User: Which surface does this 82-residue minibinder cover on its target, a TOBE domain-containing protein from Halobacteria?

Target: MDAGFEAHLRVGEEAFDERDAALLRAVAAEGSLNAAATALGRSYSRAHARIGDLEDAAGPLVERRRGGTEGGGSRLTDEGRELLAEFDRLRAALSGTAATERLVLDGRVTGRDGDLATVETDAGTVRALALTDVDDVRVAFRSDAVTLHDPDSAPEGGETSARNRFRGAVVDVDRGDGTALVRIDVGASDPLAVRITETSLDALGLEPGAEVVASFKATATRATAAPGSAEPEG

Starting binder: SISEEVEVKEDVSDVYDIALEMIEDMKEIKRPVRLSFWKDDKKVEMELPDENTILIIAGGKTVEVNSKDYEEILKIIEEYFN

Structure prediction before any mutation:
């Protein structure tokens, strides 16, 4: 496993990263750059230089607070606060995506209707947005796009025909801070990993061995060409 | 930067699915974002200069692709990694 990804928020020609965000947050929390650097276990001179580089690109990010008679401190400018907010938005997007809590199923397209394809997989039939004309595909969807239901629950609303449904059994439940990751055996080679709130987990009474139905929209499911299926010859 | 490692069960296609979802999420980010994807010693970078365009930077070459042409995006990246 030697694969990964990285994102940079651009500030002029500079890449703004997690260390930069941590530094600005620490300035806001501690009230000075020196205290911020100390709190992060970082060199003051390097922290000062880095802020300078960012400010050369973005304008003032840190400004001096009124110091009164005994000196002053520092606080973020409006631009500094806005930069952190944008970075937080990027981080939230990446963290949700990078959870790698998704199911990827190999399949074959057996029908197409507009942008949607019907794909046969080992876990059953899946409807997905077709991002390729090739019939050998992989279908993918995120764990947070899946809704779990009691197997005996009646459908509500009028859009169930646009949903994929897998019946399965809970294999494992891993609780976190307000959410839980539920792994469900649906007949595929790997369990379906579904993230739900702890409230939903408790309401459904999920524990290993429990039977559930997993539902997710066709439009939250993407079918792309299977690896190597379109390998060209020179 | 925000750096995440991805466990690749098969080939680099799993990384691509994550990348496509990030491209959609990046539409909510006001400032320019550069995405970097690597496998072993090779790296592909992507930038979104506007919501309809992706610049893919691989092997010293830059290719401009429509941001909704997912098949072409994956083809370019797969050819470089393989």

Advisor: It covers the target's N-terminal strand around F5, a helix face bearing L90 and L94, an arginine patch including R102, R138 and R142, and the loop around L131. All the structures and outcomes here are computed predictions, not measurements.

User: The starting design is our baseline. Does predicted binding survive L20Q and R31L intact?

Advisor: Yes, and it improves, so the pair becomes the baseline. Binder loop residue 31 still rests against target L9 and E86, but gives up its contact with L83, its salt bridge to E79 and its backbone hydrogen bond to E86. Binder helix residue 20 only grazes the target before and after. These contacts don't explain the gain, and neither edit can take sole credit.

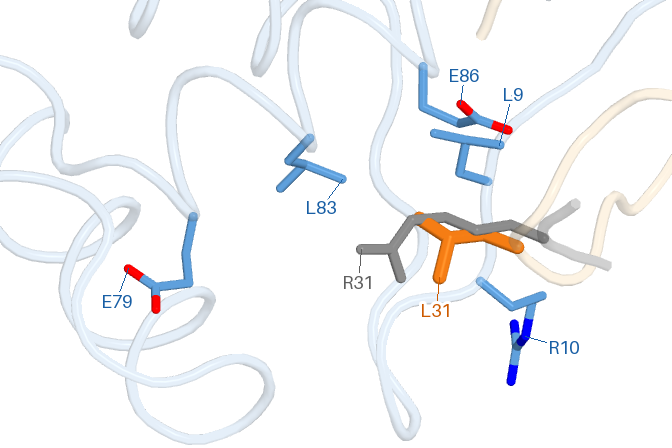
R31L near target L9, E79, L83 and E86, with the old side chain gray, the new one orange and target residues blue. Here and below, any dashes link polar atoms that lie close in one sampled model; the discussion ignores those that don't recur across predictions.

User: Does V6L improve predicted binding, or is it a liability?

Advisor: It improves predicted binding and is carried forward. This loop residue, just past the binder's first strand, keeps its backbone hydrogen bond to target A3 and its packing against G4 and F5, and now reaches A98 too. The longer side chain probably helps by bridging the target's strand and helix.

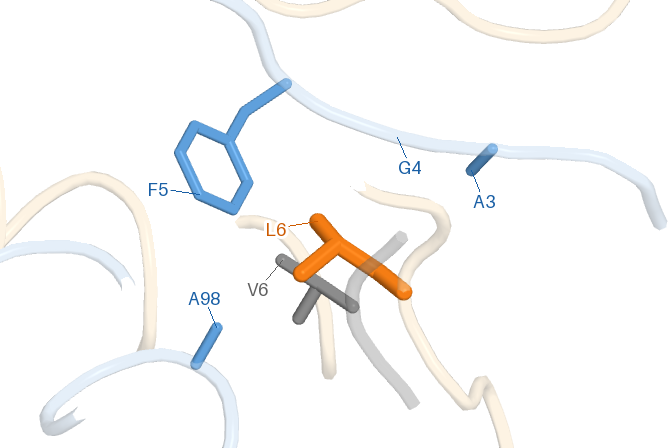
V6L with target A3, G4, F5 and A98.

User: True or false: compared with the baseline, I2F with E24V changes predicted binding very little.

Advisor: False; predicted binding deteriorates sharply. In the binder's first strand, F2 retains isoleucine's contacts with target F5, F87, L90 and R91 and adds packing against A7 and L94. Binder helix residue 24 has no lasting contact either way. The ring may fit awkwardly, or valine may destabilize the helix. Both edits are dropped.

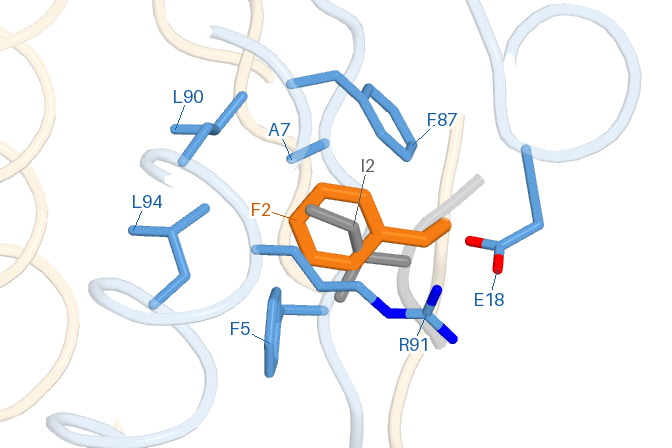
I2F among target F5, A7, F87, L90, R91 and L94.

User: Weaker or stronger in the model: the binder with I29R?

Advisor: Much weaker, as modelled, so the baseline stands. The binder's loop isoleucine lies against target E86, R89 and L90. Arginine still meets L90 but brings a positive charge close to R89, which suggests repulsion.

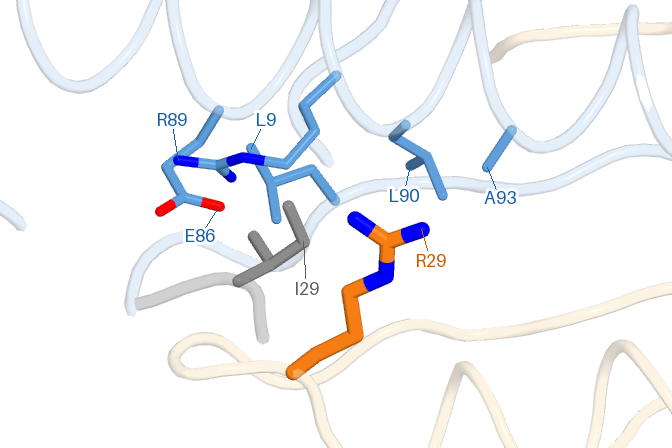
I29R beside target E86, R89 and L90.

User: Are E21D and E71R together harmful or helpful to the modelled complex?

Advisor: Helpful, by prediction, and both join the baseline. In the binder's first helix, D21 keeps the salt bridges to target R102 and R142 and adds one to R222, though packing against T97 and R142 goes. In the second helix, E71 sits near the like-charged target D133, whereas R71 forms a salt bridge with it and lies along L131 and T132, despite approaching R112. Better charge pairing plausibly helps, but this round doesn't separate the edits.

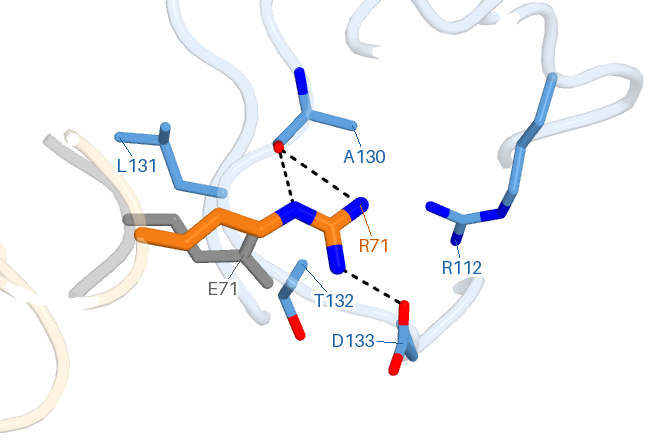
E71R near target R112, L131, T132 and D133, with the old binder laid onto the new pose.

User: Imagine a binder that differs from the baseline only by N82Q. How would its predicted affinity compare?

Advisor: Predicted affinity is roughly unchanged. Neither amide makes a lasting target contact from the binder's C-terminus, so a neutral result makes sense. N82 stays.

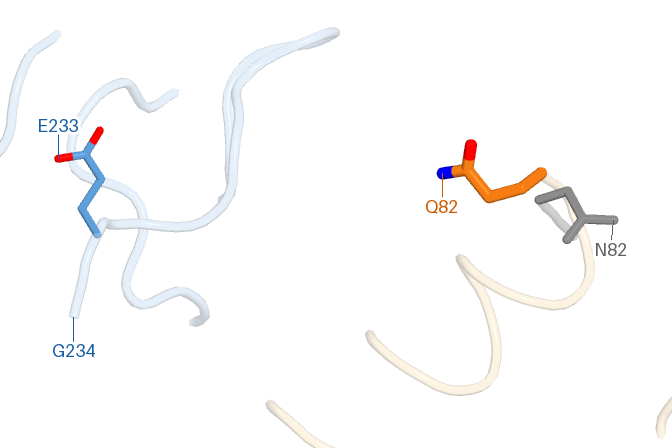
N82Q with target E233 and G234.

User: Does predicted binding survive D21E and E47V intact?

Advisor: No, it is predicted to weaken greatly, and the binder can't be placed reliably. In the baseline, which stays, D21 pairs with target R102, R142 and R222, while E47 in the binder's third strand pairs with target R10. Earlier designs dock with E21, so suspicion falls on removing the charge of E47, though that edit isn't tested alone.

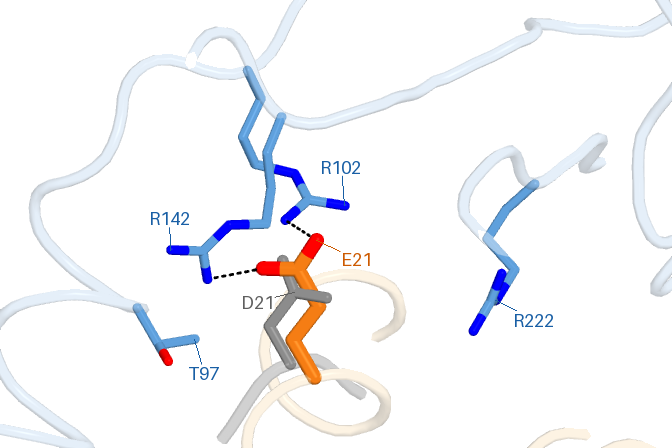
D21E with target T97, R102, R142 and R222.

User: Does S36R improve predicted binding, or is it a liability?

Advisor: It's a serious predicted liability and is dropped. S36, in the binder's second strand, shares a backbone hydrogen bond with target E6. Arginine keeps this and adds a salt bridge to E6, so the local contacts don't explain the loss. Elsewhere, binder E78 comes near the like-charged target E231, with uncertain effect.

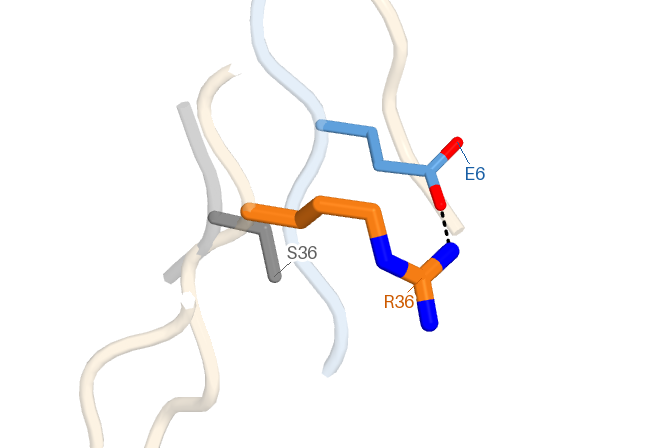
S36R beside target E6.

User: True or false: S36F with L74E leaves predicted binding close to the baseline's.

Advisor: False; predicted binding falls steeply, and neither is kept. F36 preserves the backbone bond and adds packing against target E6 and H8. In the binder's second helix, E74 still touches target L131, but sets a charge against a nonpolar partner. That mismatch may hurt, as may bulk at binder position 36, which would fit the arginine result too.

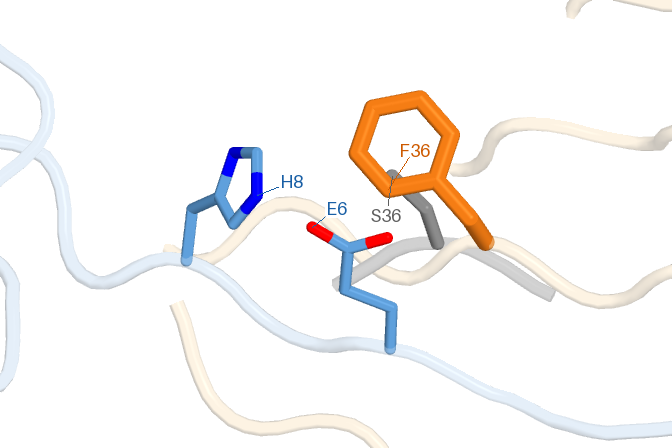
S36F beside target E6 and H8.

User: Weaker or stronger in the model: the binder with S1I and M22F?

Advisor: Far weaker, by prediction, so the baseline holds. From the binder's first helix, M22 nestles against target F5, L94, T97 and A98. Phenylalanine trades F5 and A98 for A7, L90 and A93. At the binder's N-terminus, isoleucine presses on target E6, H8 and D17, where serine only skims the surface. Either larger residue could disturb the fit.

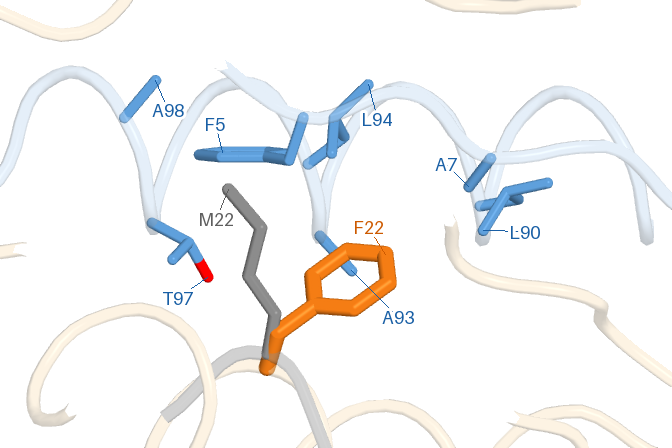
M22F among target F5, A7, L90, A93, L94, T97 and A98.

User: Is I18P harmful or helpful to the modelled complex?

Advisor: Very harmful in the prediction, which finds no dependable binding arrangement. I18 sits within the binder's first helix and leans on target R102. Proline lacks the backbone NH needed for helical hydrogen bonding, so it probably distorts the helix that also carries D21 and M22. I18 stays.

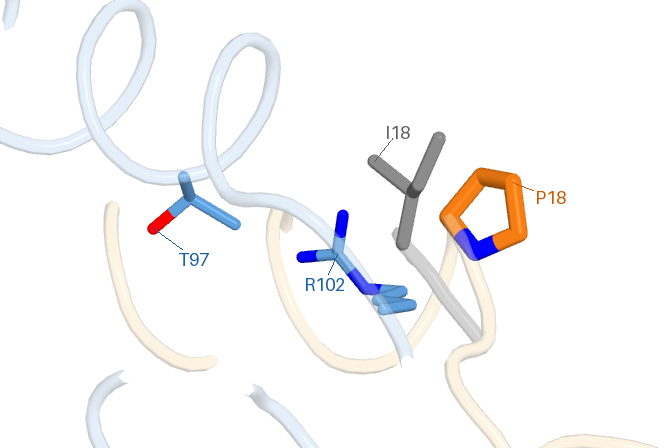
I18P near target T97 and R102, with the variant laid onto the earlier design's pose.

User: Imagine the baseline with only P32V and R71W changed. How would its predicted affinity compare?

Advisor: Predicted affinity is much lower, and the binder's placement is uncertain, so both are discarded. In the baseline, loop residue P32 holds target R10 through packing and a backbone hydrogen bond, while R71 pairs with target D133. Valine may loosen the turn into the second strand, and tryptophan cannot form the salt bridge. Their shares of the loss are unknown.

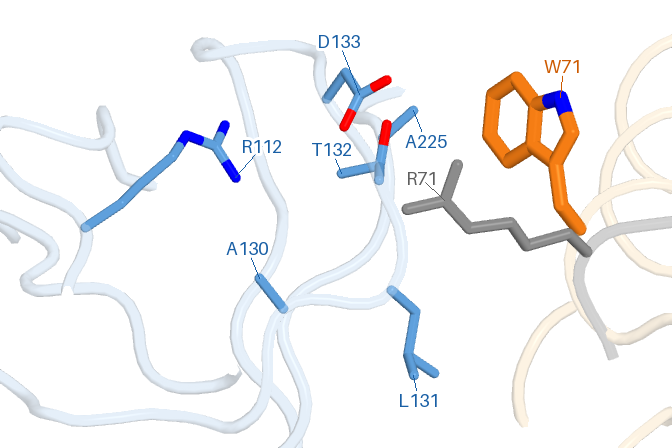
R71W with target R112, A130, L131, T132 and D133.

User: Does predicted binding survive V8H and I29K intact?

Advisor: No, predicted binding weakens severely, and the baseline is unchanged. Binder loop residue 8 loses its faint touch on target A3. K29 abandons isoleucine's packing against target R89 and L90 and merely brushes A93. Together with I29R, this suggests that a positive side chain is poorly suited here, although V8H may contribute.

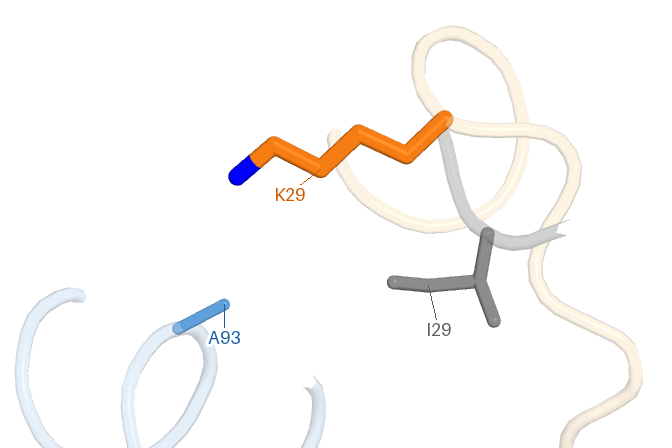
I29K near target A93, with the old binder laid onto the new pose.

User: Does S1H improve predicted binding, or is it a liability?

Advisor: It's a major predicted liability, so S1 stays. Histidine settles against target E6 and D17, which serine hardly reaches, but binder E4 loses its packing with target S95, and binder L6 with target A98. The round containing S1I shows these same losses, hinting that a larger first residue pulls the adjoining strand out of position.

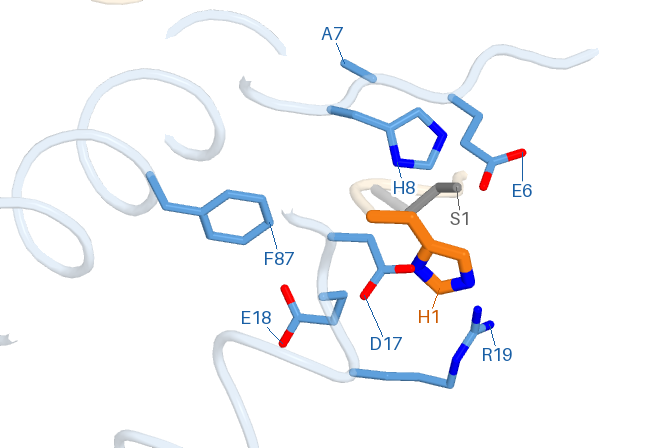
S1H near target E6, H8, D17 and E18.

User: True or false: S3Y with L35E makes little difference to predicted binding.

Advisor: False; predicted binding is far worse, with no trustworthy model of the complex, and neither edit is retained. In the baseline, S3 of the first strand only grazes target F5 and E6, while L35 of the second strand rests on F5. Burying a charge beside that ring is a likely cost, but the tyrosine can't be ruled out.

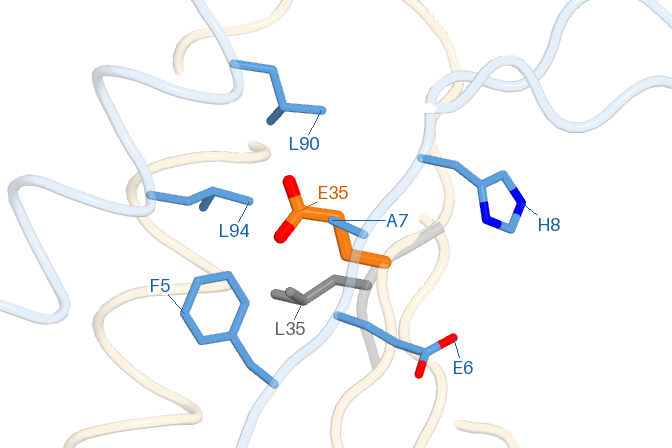
L35E near target F5, A7, L90 and L94, with the variant laid onto the earlier design's pose.

User: Weaker or stronger in the model: the binder with M22I and K39Q?

Advisor: Much weaker, as computed, so both are dropped. I22 keeps target F5, L94 and T97 but misses A98. In the binder's second strand, Q39 meets target M1, whereas lysine brushes D2 and A3. Both replacements for M22 lose target A98, so methionine's flexible reach may matter, though each comes with another edit.

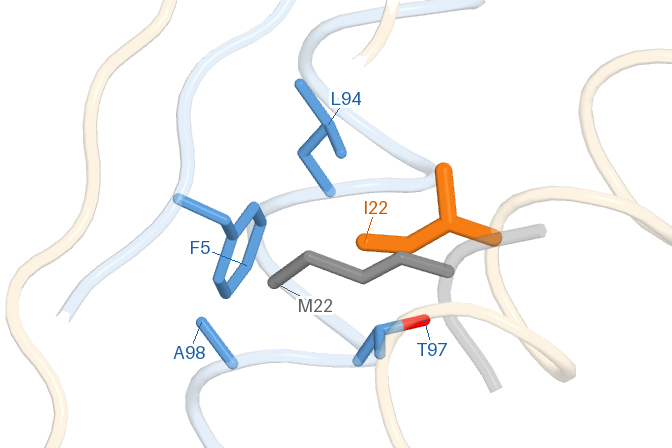
M22I among target F5, L94, T97 and A98.

User: Is E5S harmful or helpful to the modelled complex?

Advisor: Neither; it's predicted to be roughly neutral, and the baseline keeps E5. Both residues only skim target A3 and G4 from the binder's first strand, so this side chain seems to contribute little.

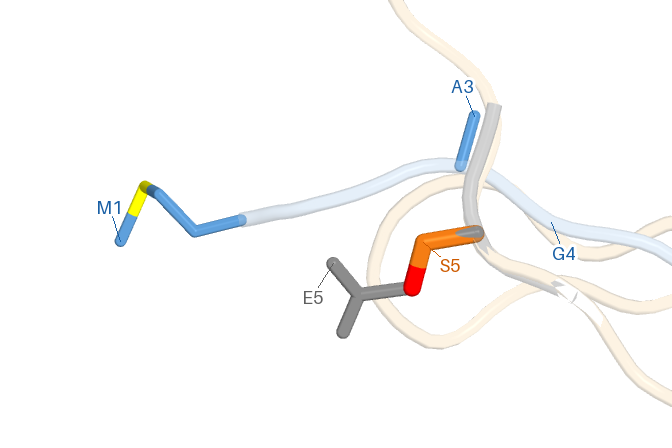
E5S near target M1, A3 and G4.

User: Imagine L74V as the only change from the baseline. How would predicted affinity compare?

Advisor: Predicted affinity is lower, so L74 stays. Leucine rests against target L131, which the shorter valine scarcely reaches. Along with the round containing L74E, this suggests that the position needs both length and nonpolar character.

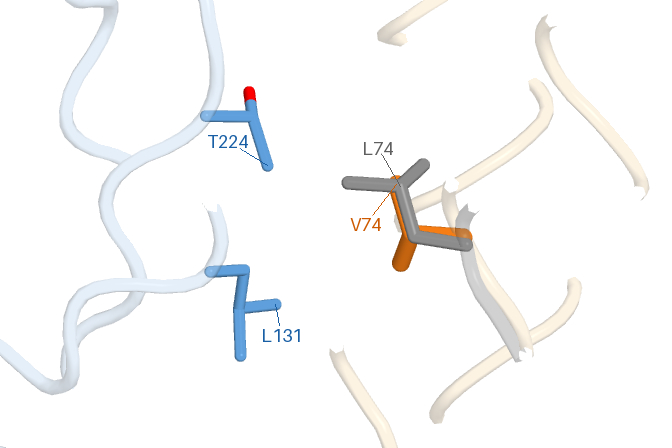
L74V with target L131 and T224.

User: Which design is best overall, and what does this target want from a binder?

Advisor: The best carries V6L, L20Q, E21D, R31L and E71R. It is predicted to bind far better than the start, with a confidently modelled interface.

Final binder: SISEELEVKEDVSDVYDIAQDMIEDMKEIKLPVRLSFWKDDKKVEMELPDENTILIIAGGKTVEVNSKDYREILKIIEEYFN

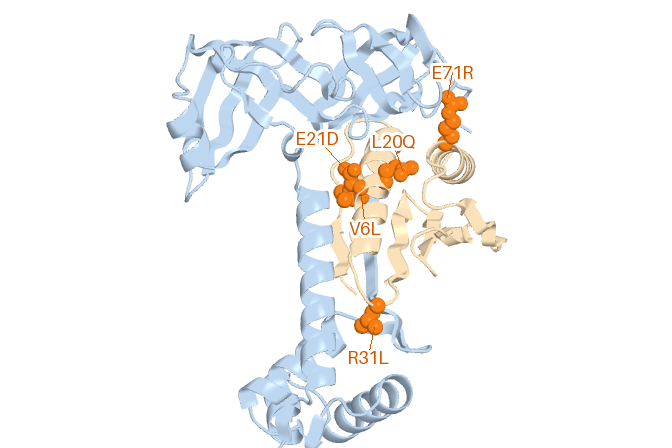
The whole final complex, with the target pale blue, the binder pale orange and side chains that differ from the start as orange spheres.

The predictions favor binder strands that pair through their backbones with the target's N-terminal strand, supported by nonpolar side chains around target F5 and the neighboring helix. Binder I2, L6, M22, I29, L35 and F37 supply that packing, and leucine at position 6 is the one gain traced to a single edit.

Around this core, they favor complementary charges: binder D14 and D17 facing target R138, binder D21 facing target R102, R142 and R222, binder E47 facing target R10, and binder R71 facing target D133. A leucine at binder position 74 covers target L131.

They argue against bulk at binder positions 1 and 36, positive charge at 29, proline at 18 and a shorter side chain at 74. Paired edits warn, less firmly, against an aromatic ring at 2, replacing M22, and acids at 35 or 74. Above all, the predictions favor preserving the fit of the core, since an added contact or salt bridge often comes with a poorer design.